Engineer: A methionine stands out from a helix in the middle of this site. The target is a Roadblock/LAMTOR2 domain-containing protein from Nitrososphaera, possibly just one domain of it.

Target sequence: MDHASLCKAVAALHGNIQAAVVVSNGEMIARHVRQGVPIPPTTELEKLFMRAEVFVGMTKQSDHLFGRTGYVMTNHEMLDTFIFSIPDNSVLILPIVNPYNHDELLDKVGSLLGVKFGW

Starting 76-residue minibinder: SKQEEKMKKWFELFPKLSALLDKVLDKQDEGTLTEDDVEELQSLMDQMADVSGGSYIDRVYIKNGKLKLSSIEFRN

A model of the two together, with the target as the first chain:
Amino acid sequence: MDHASLCKAVAALHGNIQAAVVVSNGEMIARHVRQGVPIPPTTELEKLFMRAEVFVGMTKQSDHLFGRTGYVMTNHEMLDTFIFSIPDNSVLILPIVNPYNHDELLDKVGSLLGVKFGW
Amino acid sequence: SKQEEKMKKWFELFPKLSALLDKVLDKQDEGTLTEDDVEELQSLMDQMADVSGGSYIDRVYIKNGKLKLSSIEFRN
């Protein structure tokens, strides 16, 4: 599945998903933004992408200590952001607003990515 | 154990990395980001890679006044 198709499929998993974005080497290489969702200024987006890549990259470098990295999640007052490691050193960024079921979301995303997020 | 000591070191370093990254990104917004800032960030990332056993090499650099990330993955 190409990255553009992945973004559309992930965004369709739950009505509260605001967008799905694939980032590689600091660049947005694919996206799907739900209609009506405001897009932050470009400078803010670039910082969000850099933070996402660094956090996943640092966590993956520590797999010898903690086991395989599944995902990184950040919780904010307005929304949650999930950051998944995907092939070719890329990340999938998934902002979602509450309410949603965490386990159901992770199961559905995992099925699309061909991975299982543990418990 | 040595694994427990590495985990403790990793937890000590990660908050420092997060703070340094925020500082670097603030300097990027201000137009004051320098090679020395990026070298400081790279040094901290290298310390974390040492704790992890060196499986991956992350490289940061400046392009057009902006921080960029390039990752080189090695298998252990």
């Amino acid at each position: 599945m190409d990255h553009a198709s992945l973004c559309k499929a992930v965004a369709a998993l739950h009505g509260n998903i605001q967008a799905a974005v694939v980032v590689s080497n600091g660049e947005m290489i694919a996206r799907h933004v739900r209609q009506g969702v405001p897009i932050p200024p470009t400078t803010e987006l670039e910082k969000l992408f850099m933070r996402a890549e660094v956090f996943v990259g640092m966590t993956k470098q520590s797999d010898h200590l903690f086991g395989r990295t599944g995902y990184v999640m950040t919780n904010h007052e307005m929304l949650d952001t999930f950051i998944f490691s995907i092939p070719d050193n890329s990340v999938l960024i998934l902002p979602i607003v509450n309410p949603y079921n965490h386990d159901e979301l992770l199961d559905k995303v995992g099925s699309l990515l061909g991975v299982k997020f543990g418990w | 154990s040595k694994q427990e000591e590495k985990m403790k070191k990793w937890f000590e370093l990660f908050p420092k990395l997060s703070a340094l990254l925020d500082k670097v990104l603030d300097k990027q917004d201000e137009g004051t980001l320098t090679e020395d800032d990026v070298e400081e960030l790279q040094s901290l990332m290298d310390q974390m890679a040492d704790v992890s056993g060196g499986s991956y090499i992350d490289r940061v650099y400046i392009k057009n006044g902006k921080l960029k990330l390039s990752s080189i993955e090695f298998r252990n």

Analyst: That is the target's M58, flanked by the hydrophobic M50, V54 and F55 and the polar Q61. Every structure and binding outcome here is a computed prediction, with no assay behind it.

Engineer: Take L17Y with S18L in the binder's first helix. Is my colleague right to expect poorer binding?

Analyst: Yes, far poorer in the prediction. Binder L17 rests on target M58, while S18 only grazes target F55. The variant has no reliable pose, so its contacts are unknown, but two larger side chains may crowd this patch.

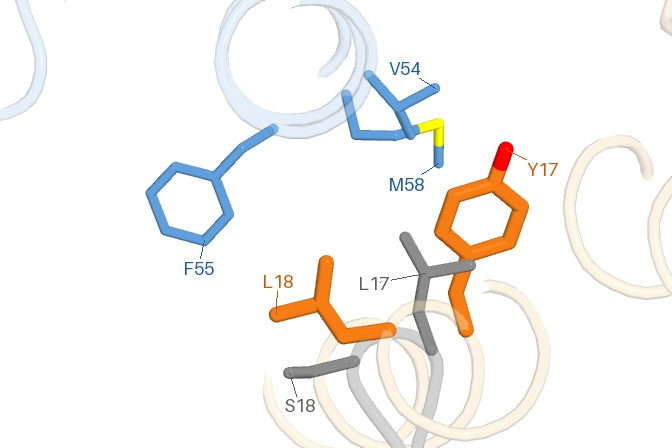
Binder L17Y and S18L near target V54, F55 and M58, with old side chains gray, new ones orange and target residues blue. Each close-up shows one of several predicted models, with close polar atoms joined by dashes; only those that persist from model to model count as bonds in the text.

Engineer: D58G with L67R, on the binder's strands: stronger or weaker?

Analyst: Much weaker, as modelled. Binder D58 touches target M58 and hydrogen-bonds to Q61, which glycine's missing side chain cannot do. Binder L67 covers target M50, an awkward neighbor for charged arginine. Either could explain the uncertain placement.

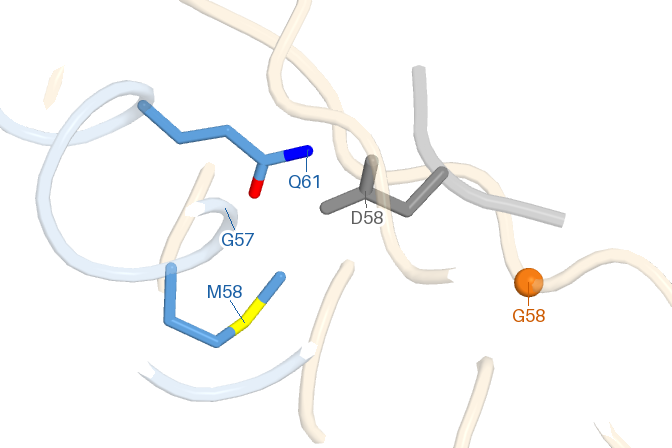
Binder D58G near target G57, M58 and Q61, overlaid on the earlier pose.

Engineer: How's binding affected by W10Y and F11L?

Analyst: Negatively, the prediction says. In the binder's first helix, W10 hydrogen-bonds to target S62, and both W10 and F11 lie against target F66. No dependable pose emerges; the smaller replacements may cover that aromatic patch less well.

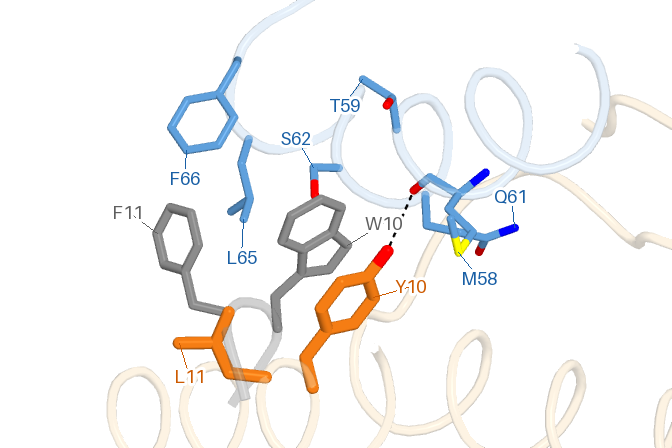
Binder W10Y and F11L near target S62, L65 and F66.

Engineer: Verdict on W10F with M48Y?

Analyst: Predicted to be detrimental, with the docking unresolved. Phenylalanine lacks the donor that binder W10 offers target S62. In the second helix, tyrosine replaces a flexible methionine lying against target M58, and may fit less easily.

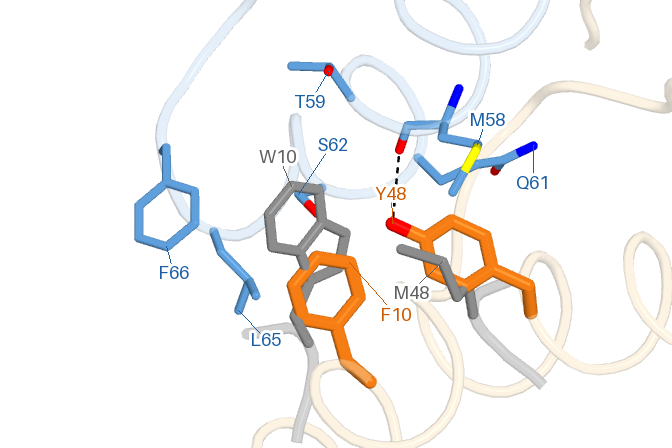
Binder W10F and M48Y near target M58, S62 and F66.

Engineer: What do K6E, L21N and L67R together do to recognition?

Analyst: Predicted recognition suffers badly. Binder K6 leans on target L65, L21 in the same helix on target R51 and V54, and L67 on target M50. Polar replacements for both leucines plausibly spoil hydrophobic packing, though the model offers no firm arrangement to check.

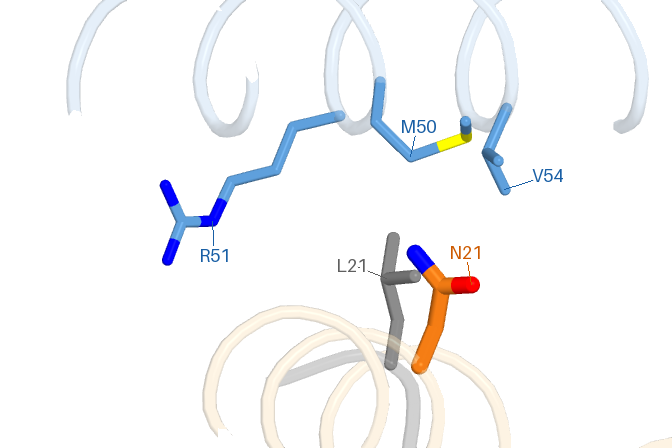
Binder L21N near target M50, R51 and V54, overlaid on the earlier pose.

Engineer: Now L17R alone. Does it bind more poorly, as my colleague thinks?

Analyst: Yes, computed binding falls sharply, and the binder finds no settled position. This replacement isolates binder position 17. Leucine gives target M58 a compact nonpolar partner, whereas arginine probably brings too much length and a charge that is costly to bury.

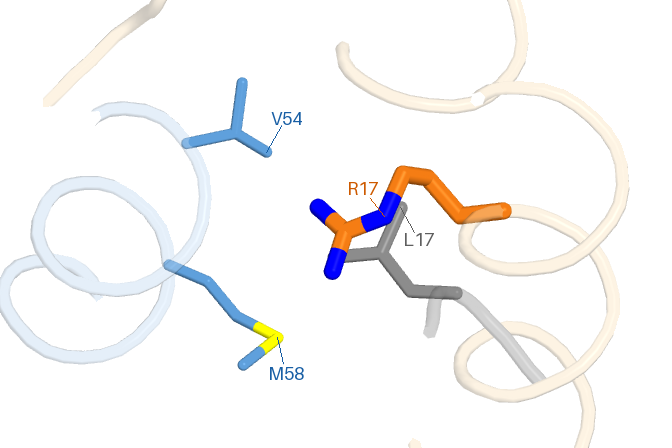
Binder L17R near target V54 and M58.

Engineer: Stronger or weaker with S52F, S55D and Y56F?

Analyst: Far weaker by prediction, without a trustworthy pose. Binder S52, in the second helix, hydrogen-bonds to target H64 and the backbone of Q61, where phenylalanine may be too bulky. Binder Y56, on the first strand, lies along target K60 and Q61 and would lose its hydroxyl. The loop residue S55 has no lasting contact.

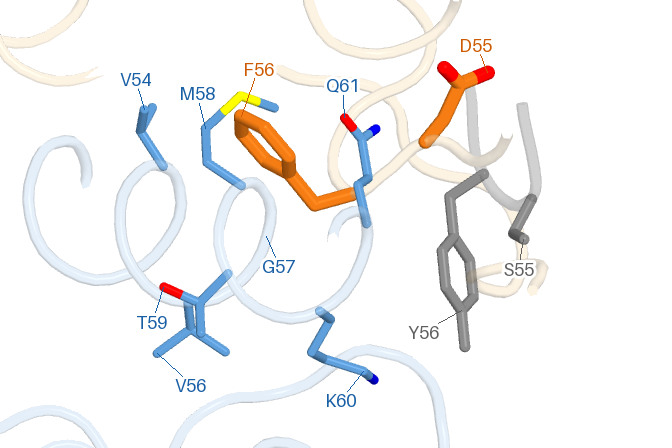
Binder Y56F and S55D near target G57, K60 and Q61, overlaid on the earlier pose.

Engineer: How does binding respond to I57V, D58E and L67H?

Analyst: Very negatively in the model, which cannot place the variant. Binder I57 only brushes target Q61. Lengthening binder D58 could misalign its hydrogen bond to Q61, and histidine is a more polar cover for target M50 than leucine.

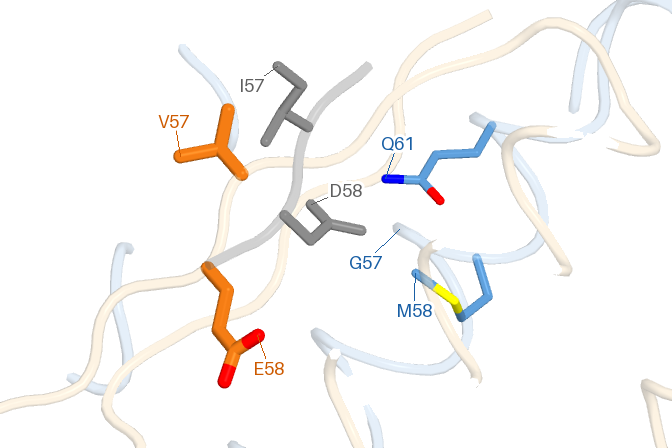
Binder D58E and I57V near target G57, M58 and Q61, overlaid on the earlier pose.

Engineer: Your verdict on Q3H with F14T?

Analyst: Strongly detrimental, as computed. Binder Q3 scarcely reaches target H64 and L65, but F14, further along the first helix, spans target F55 and M58. Threonine likely leaves a gap there, although the pose is too uncertain to show it.

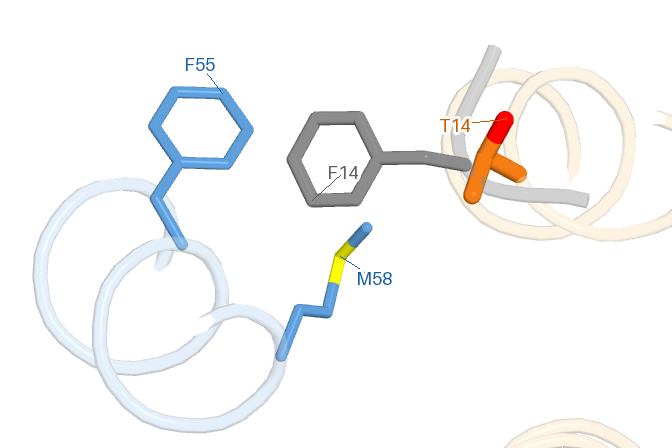
Binder F14T near target F55 and M58.

Engineer: Help me understand recognition with M7E, K66R and L67M.

Analyst: It is expected to suffer greatly, and no clear complex forms in the model. Binder K66R keeps the charge that pairs with target E46, and L67M stays nonpolar beside target M50. My suspicion falls on M7E, which puts an acid where the binder's first helix meets target L65 and F66, but it is not tested alone.

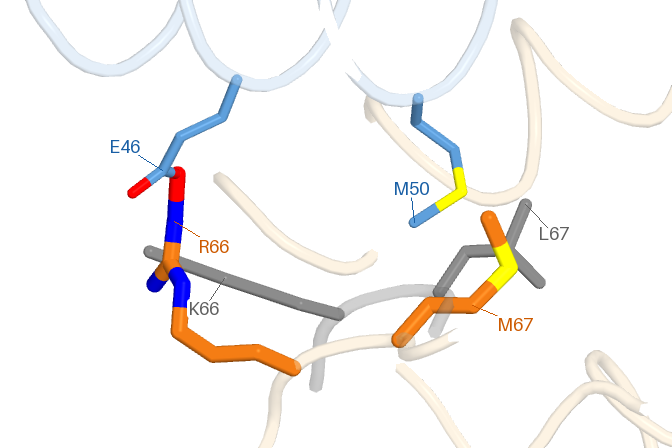
Binder K66R and L67M near target E46 and M50.

Engineer: For F14Y, L25D and A49N, my colleague expects weaker binding. Do you agree?

Analyst: Yes, the predicted loss is large and the placement unreliable. Binder L25, in the first helix, nestles among target K47, M50 and R51; aspartate complements the charges but gives up nonpolar surface. Binder F14 gains a hydroxyl near target F55, while A49 hardly meets target Q61.

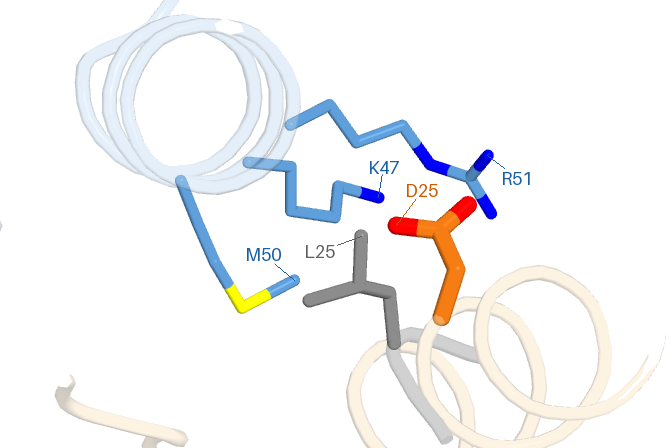
Binder L25D near target K47, M50 and R51.

Engineer: Which word fits L21D, S55T and K66I, stronger or weaker?

Analyst: Weaker, by a wide predicted margin, with no convincing pose. Aspartate at binder 21 would put charge against target V54, and isoleucine at binder 66 cannot keep the salt bridge to target E46. S55T alters a loop residue without a steady partner.

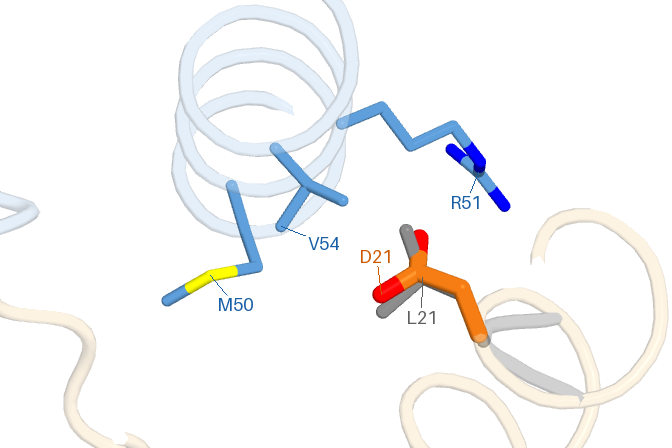
Binder L21D near target M50, R51 and V54, overlaid on the earlier pose.

Engineer: And how do L17Y, S52P and S55T affect binding?

Analyst: Very negatively, by prediction; the docking stays undefined. Tyrosine again replaces the binder leucine on target M58. Proline could distort the binder's second helix just where S52 hydrogen-bonds to target Q61 and H64. The starting sequence remains the best design so far.

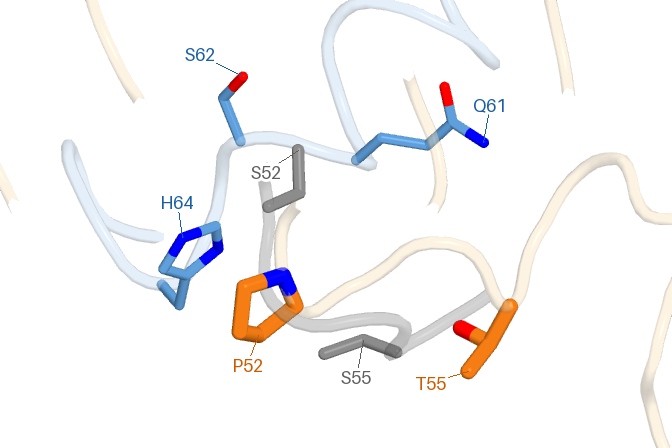
Binder S52P and S55T near target Q61, S62 and H64.

Engineer: What's the verdict on D29A?

Analyst: Beneficial in the prediction, so it carries forward. Binder D29, late in the first helix, forms a salt bridge with target K47 but sits near the like-charged E44. Alanine only skims target T43 and K47, and binder D26 takes over the bridge, so relief of repulsion is a plausible reason. Elsewhere, binder M45 gains packing on target V54 and Y56 trades its backbone bond to target Q61 for a hydrogen bond to N89. Binder K6 and W10 lose packing on target L65 and S62, respectively.

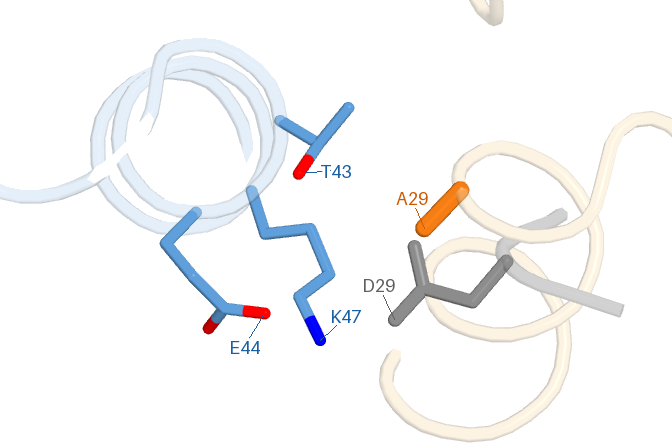
Binder D29A near target T43, E44 and K47.

Engineer: Building on that, what happens to recognition with I57M and K68H?

Analyst: Modelled recognition drops steeply, leaving no credible pose. In the best design so far, binder I57 fits against target V54, G57 and M58, where methionine may sit differently. Binder K68, on the second strand, bonds to the backbone of target N25 and pairs with E27. Histidine is shorter and mostly uncharged.

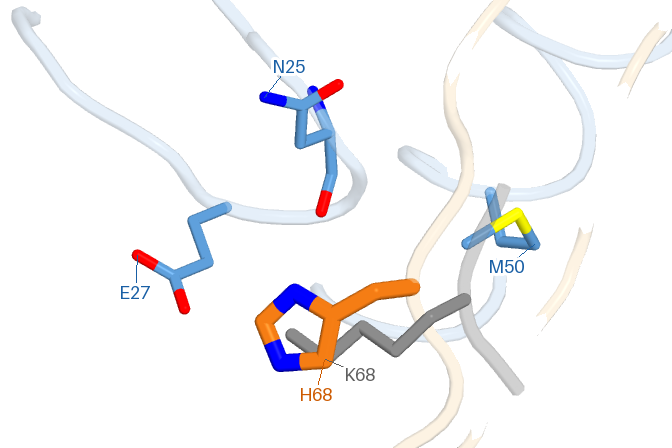
Binder K68H near target N25, E27 and M50.

Engineer: Consider Q28M, V38A and Y56R. Is my colleague's guess of poorer binding correct?

Analyst: No, predicted binding is stronger, and all three are kept. Binder Q28 barely reaches target E46, whereas methionine packs against it. Binder R56 gives up tyrosine's contacts with target N89 but hydrogen-bonds to the backbone of G57, and still lies along K60 despite their like charges. Binder position 38 has no steady contact either way. Binder W10 also gains a hydrogen bond to target Q61, while M45 leaves target V54. The credit cannot be divided.

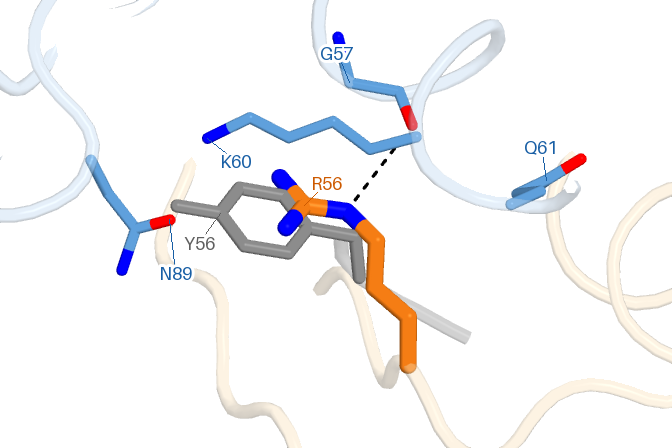
Binder Y56R near target G57, K60, Q61 and N89.

Engineer: Adding Q3E and S52A: stronger or weaker?

Analyst: Stronger, as computed, making this the best design so far. Binder A52 loses serine's hydrogen bond to the backbone of target Q61 but keeps its packing there and its own backbone bond to H64. Binder M45 gains a backbone bond to target Q61, D58 comes off target M58, and E3 touches target L65 less than glutamine does. Alanine may stabilize the helix, but the contacts do not clearly explain the gain.

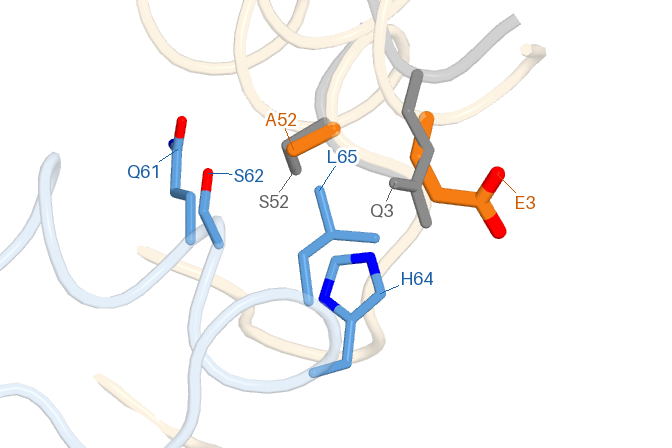
Binder S52A and Q3E near target Q61, S62, H64 and L65.

Engineer: How is binding affected by A49V, L67Y and L69K?

Analyst: Very negatively, the model suggests, and the pose is doubtful. The binder's second strand lays L67 on target M50 and L69 on E53 and V54. Tyrosine adds bulk, and lysine, though it might pair with target E53, suits V54 poorly. Binder A49 has only a glancing contact with target Q61.

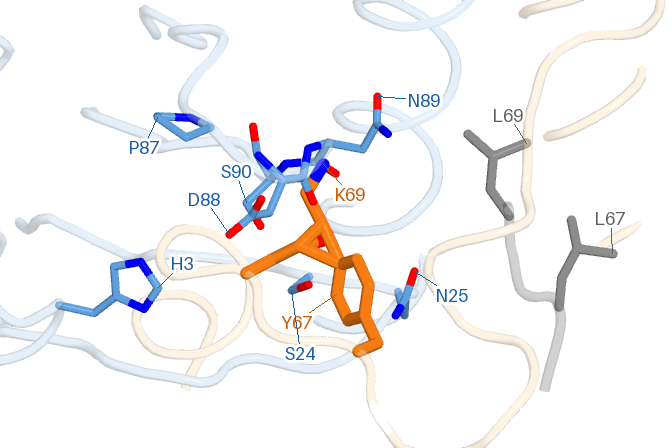
Binder L69K and L67Y near target S24, N25 and N89, overlaid on the earlier pose.

Engineer: Verdict on S18T, R56K and K66E?

Analyst: Predicted to be heavily detrimental, with no secure placement. Binder K66E turns attraction to target E46 into likely repulsion. Lysine at binder 56 may miss arginine's bond to the backbone of target G57, while S18 just grazes target F55.

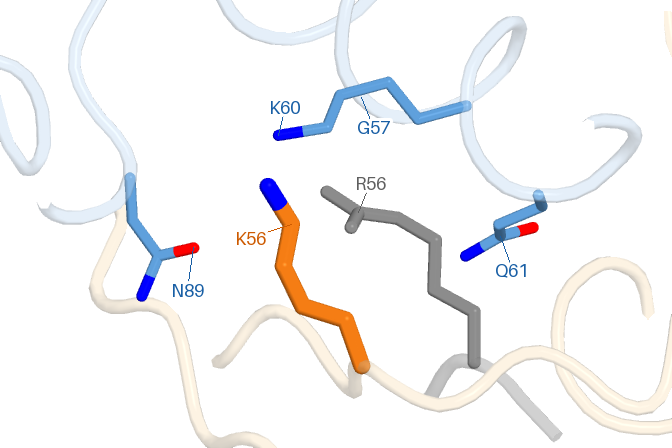
Binder R56K near target G57, K60, Q61 and N89.

Engineer: Which design comes out best overall?

Analyst: The one carrying Q3E, Q28M, D29A, V38A, S52A and Y56R. Its modelled interface is confident, and its predicted binding is far better than the start's.

Final sequence: SKEEEKMKKWFELFPKLSALLDKVLDKMAEGTLTEDDAEELQSLMDQMADVAGGSRIDRVYIKNGKLKLSSIEFRN

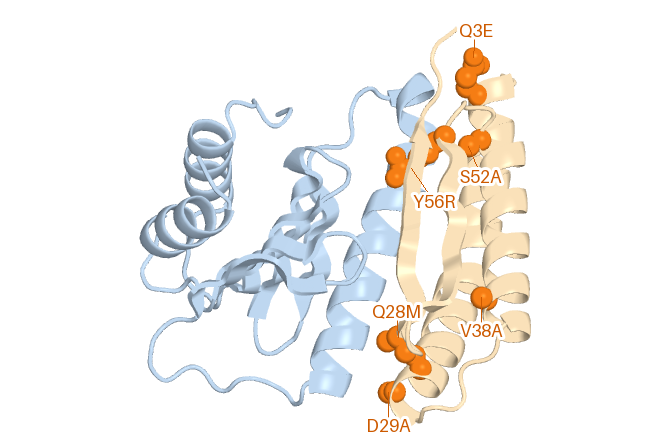
The final complex, with the target pale blue, the binder pale orange and side chains that differ from the start as orange spheres.

Engineer: So what does this target want from a binder?

Analyst: The predictions favor a continuous nonpolar face. Binder L17, M45 and M48 surround target M58, with W10 alongside, hydrogen-bonding to target Q61. Binder F14, L21, L25, L67 and L69 cover target M50, V54 and F55, and M7 meets target L65 and F66.

At the rim, they favor complementary charges: binder D22 and D26 with target R51 and K47, and binder K66 and K68 with target E46 and E27. The preferred design also has methionine at binder 28, alanines at 29 and 52, and arginine at 56 reaching the target's backbone.

They disfavor charged or polar replacements in the nonpolar face, shrinking its aromatics, bulk or proline at binder 52, and an acid facing target E44 or E46. Only L17R and D29A are tested singly, so the rest is inferred from combined replacements.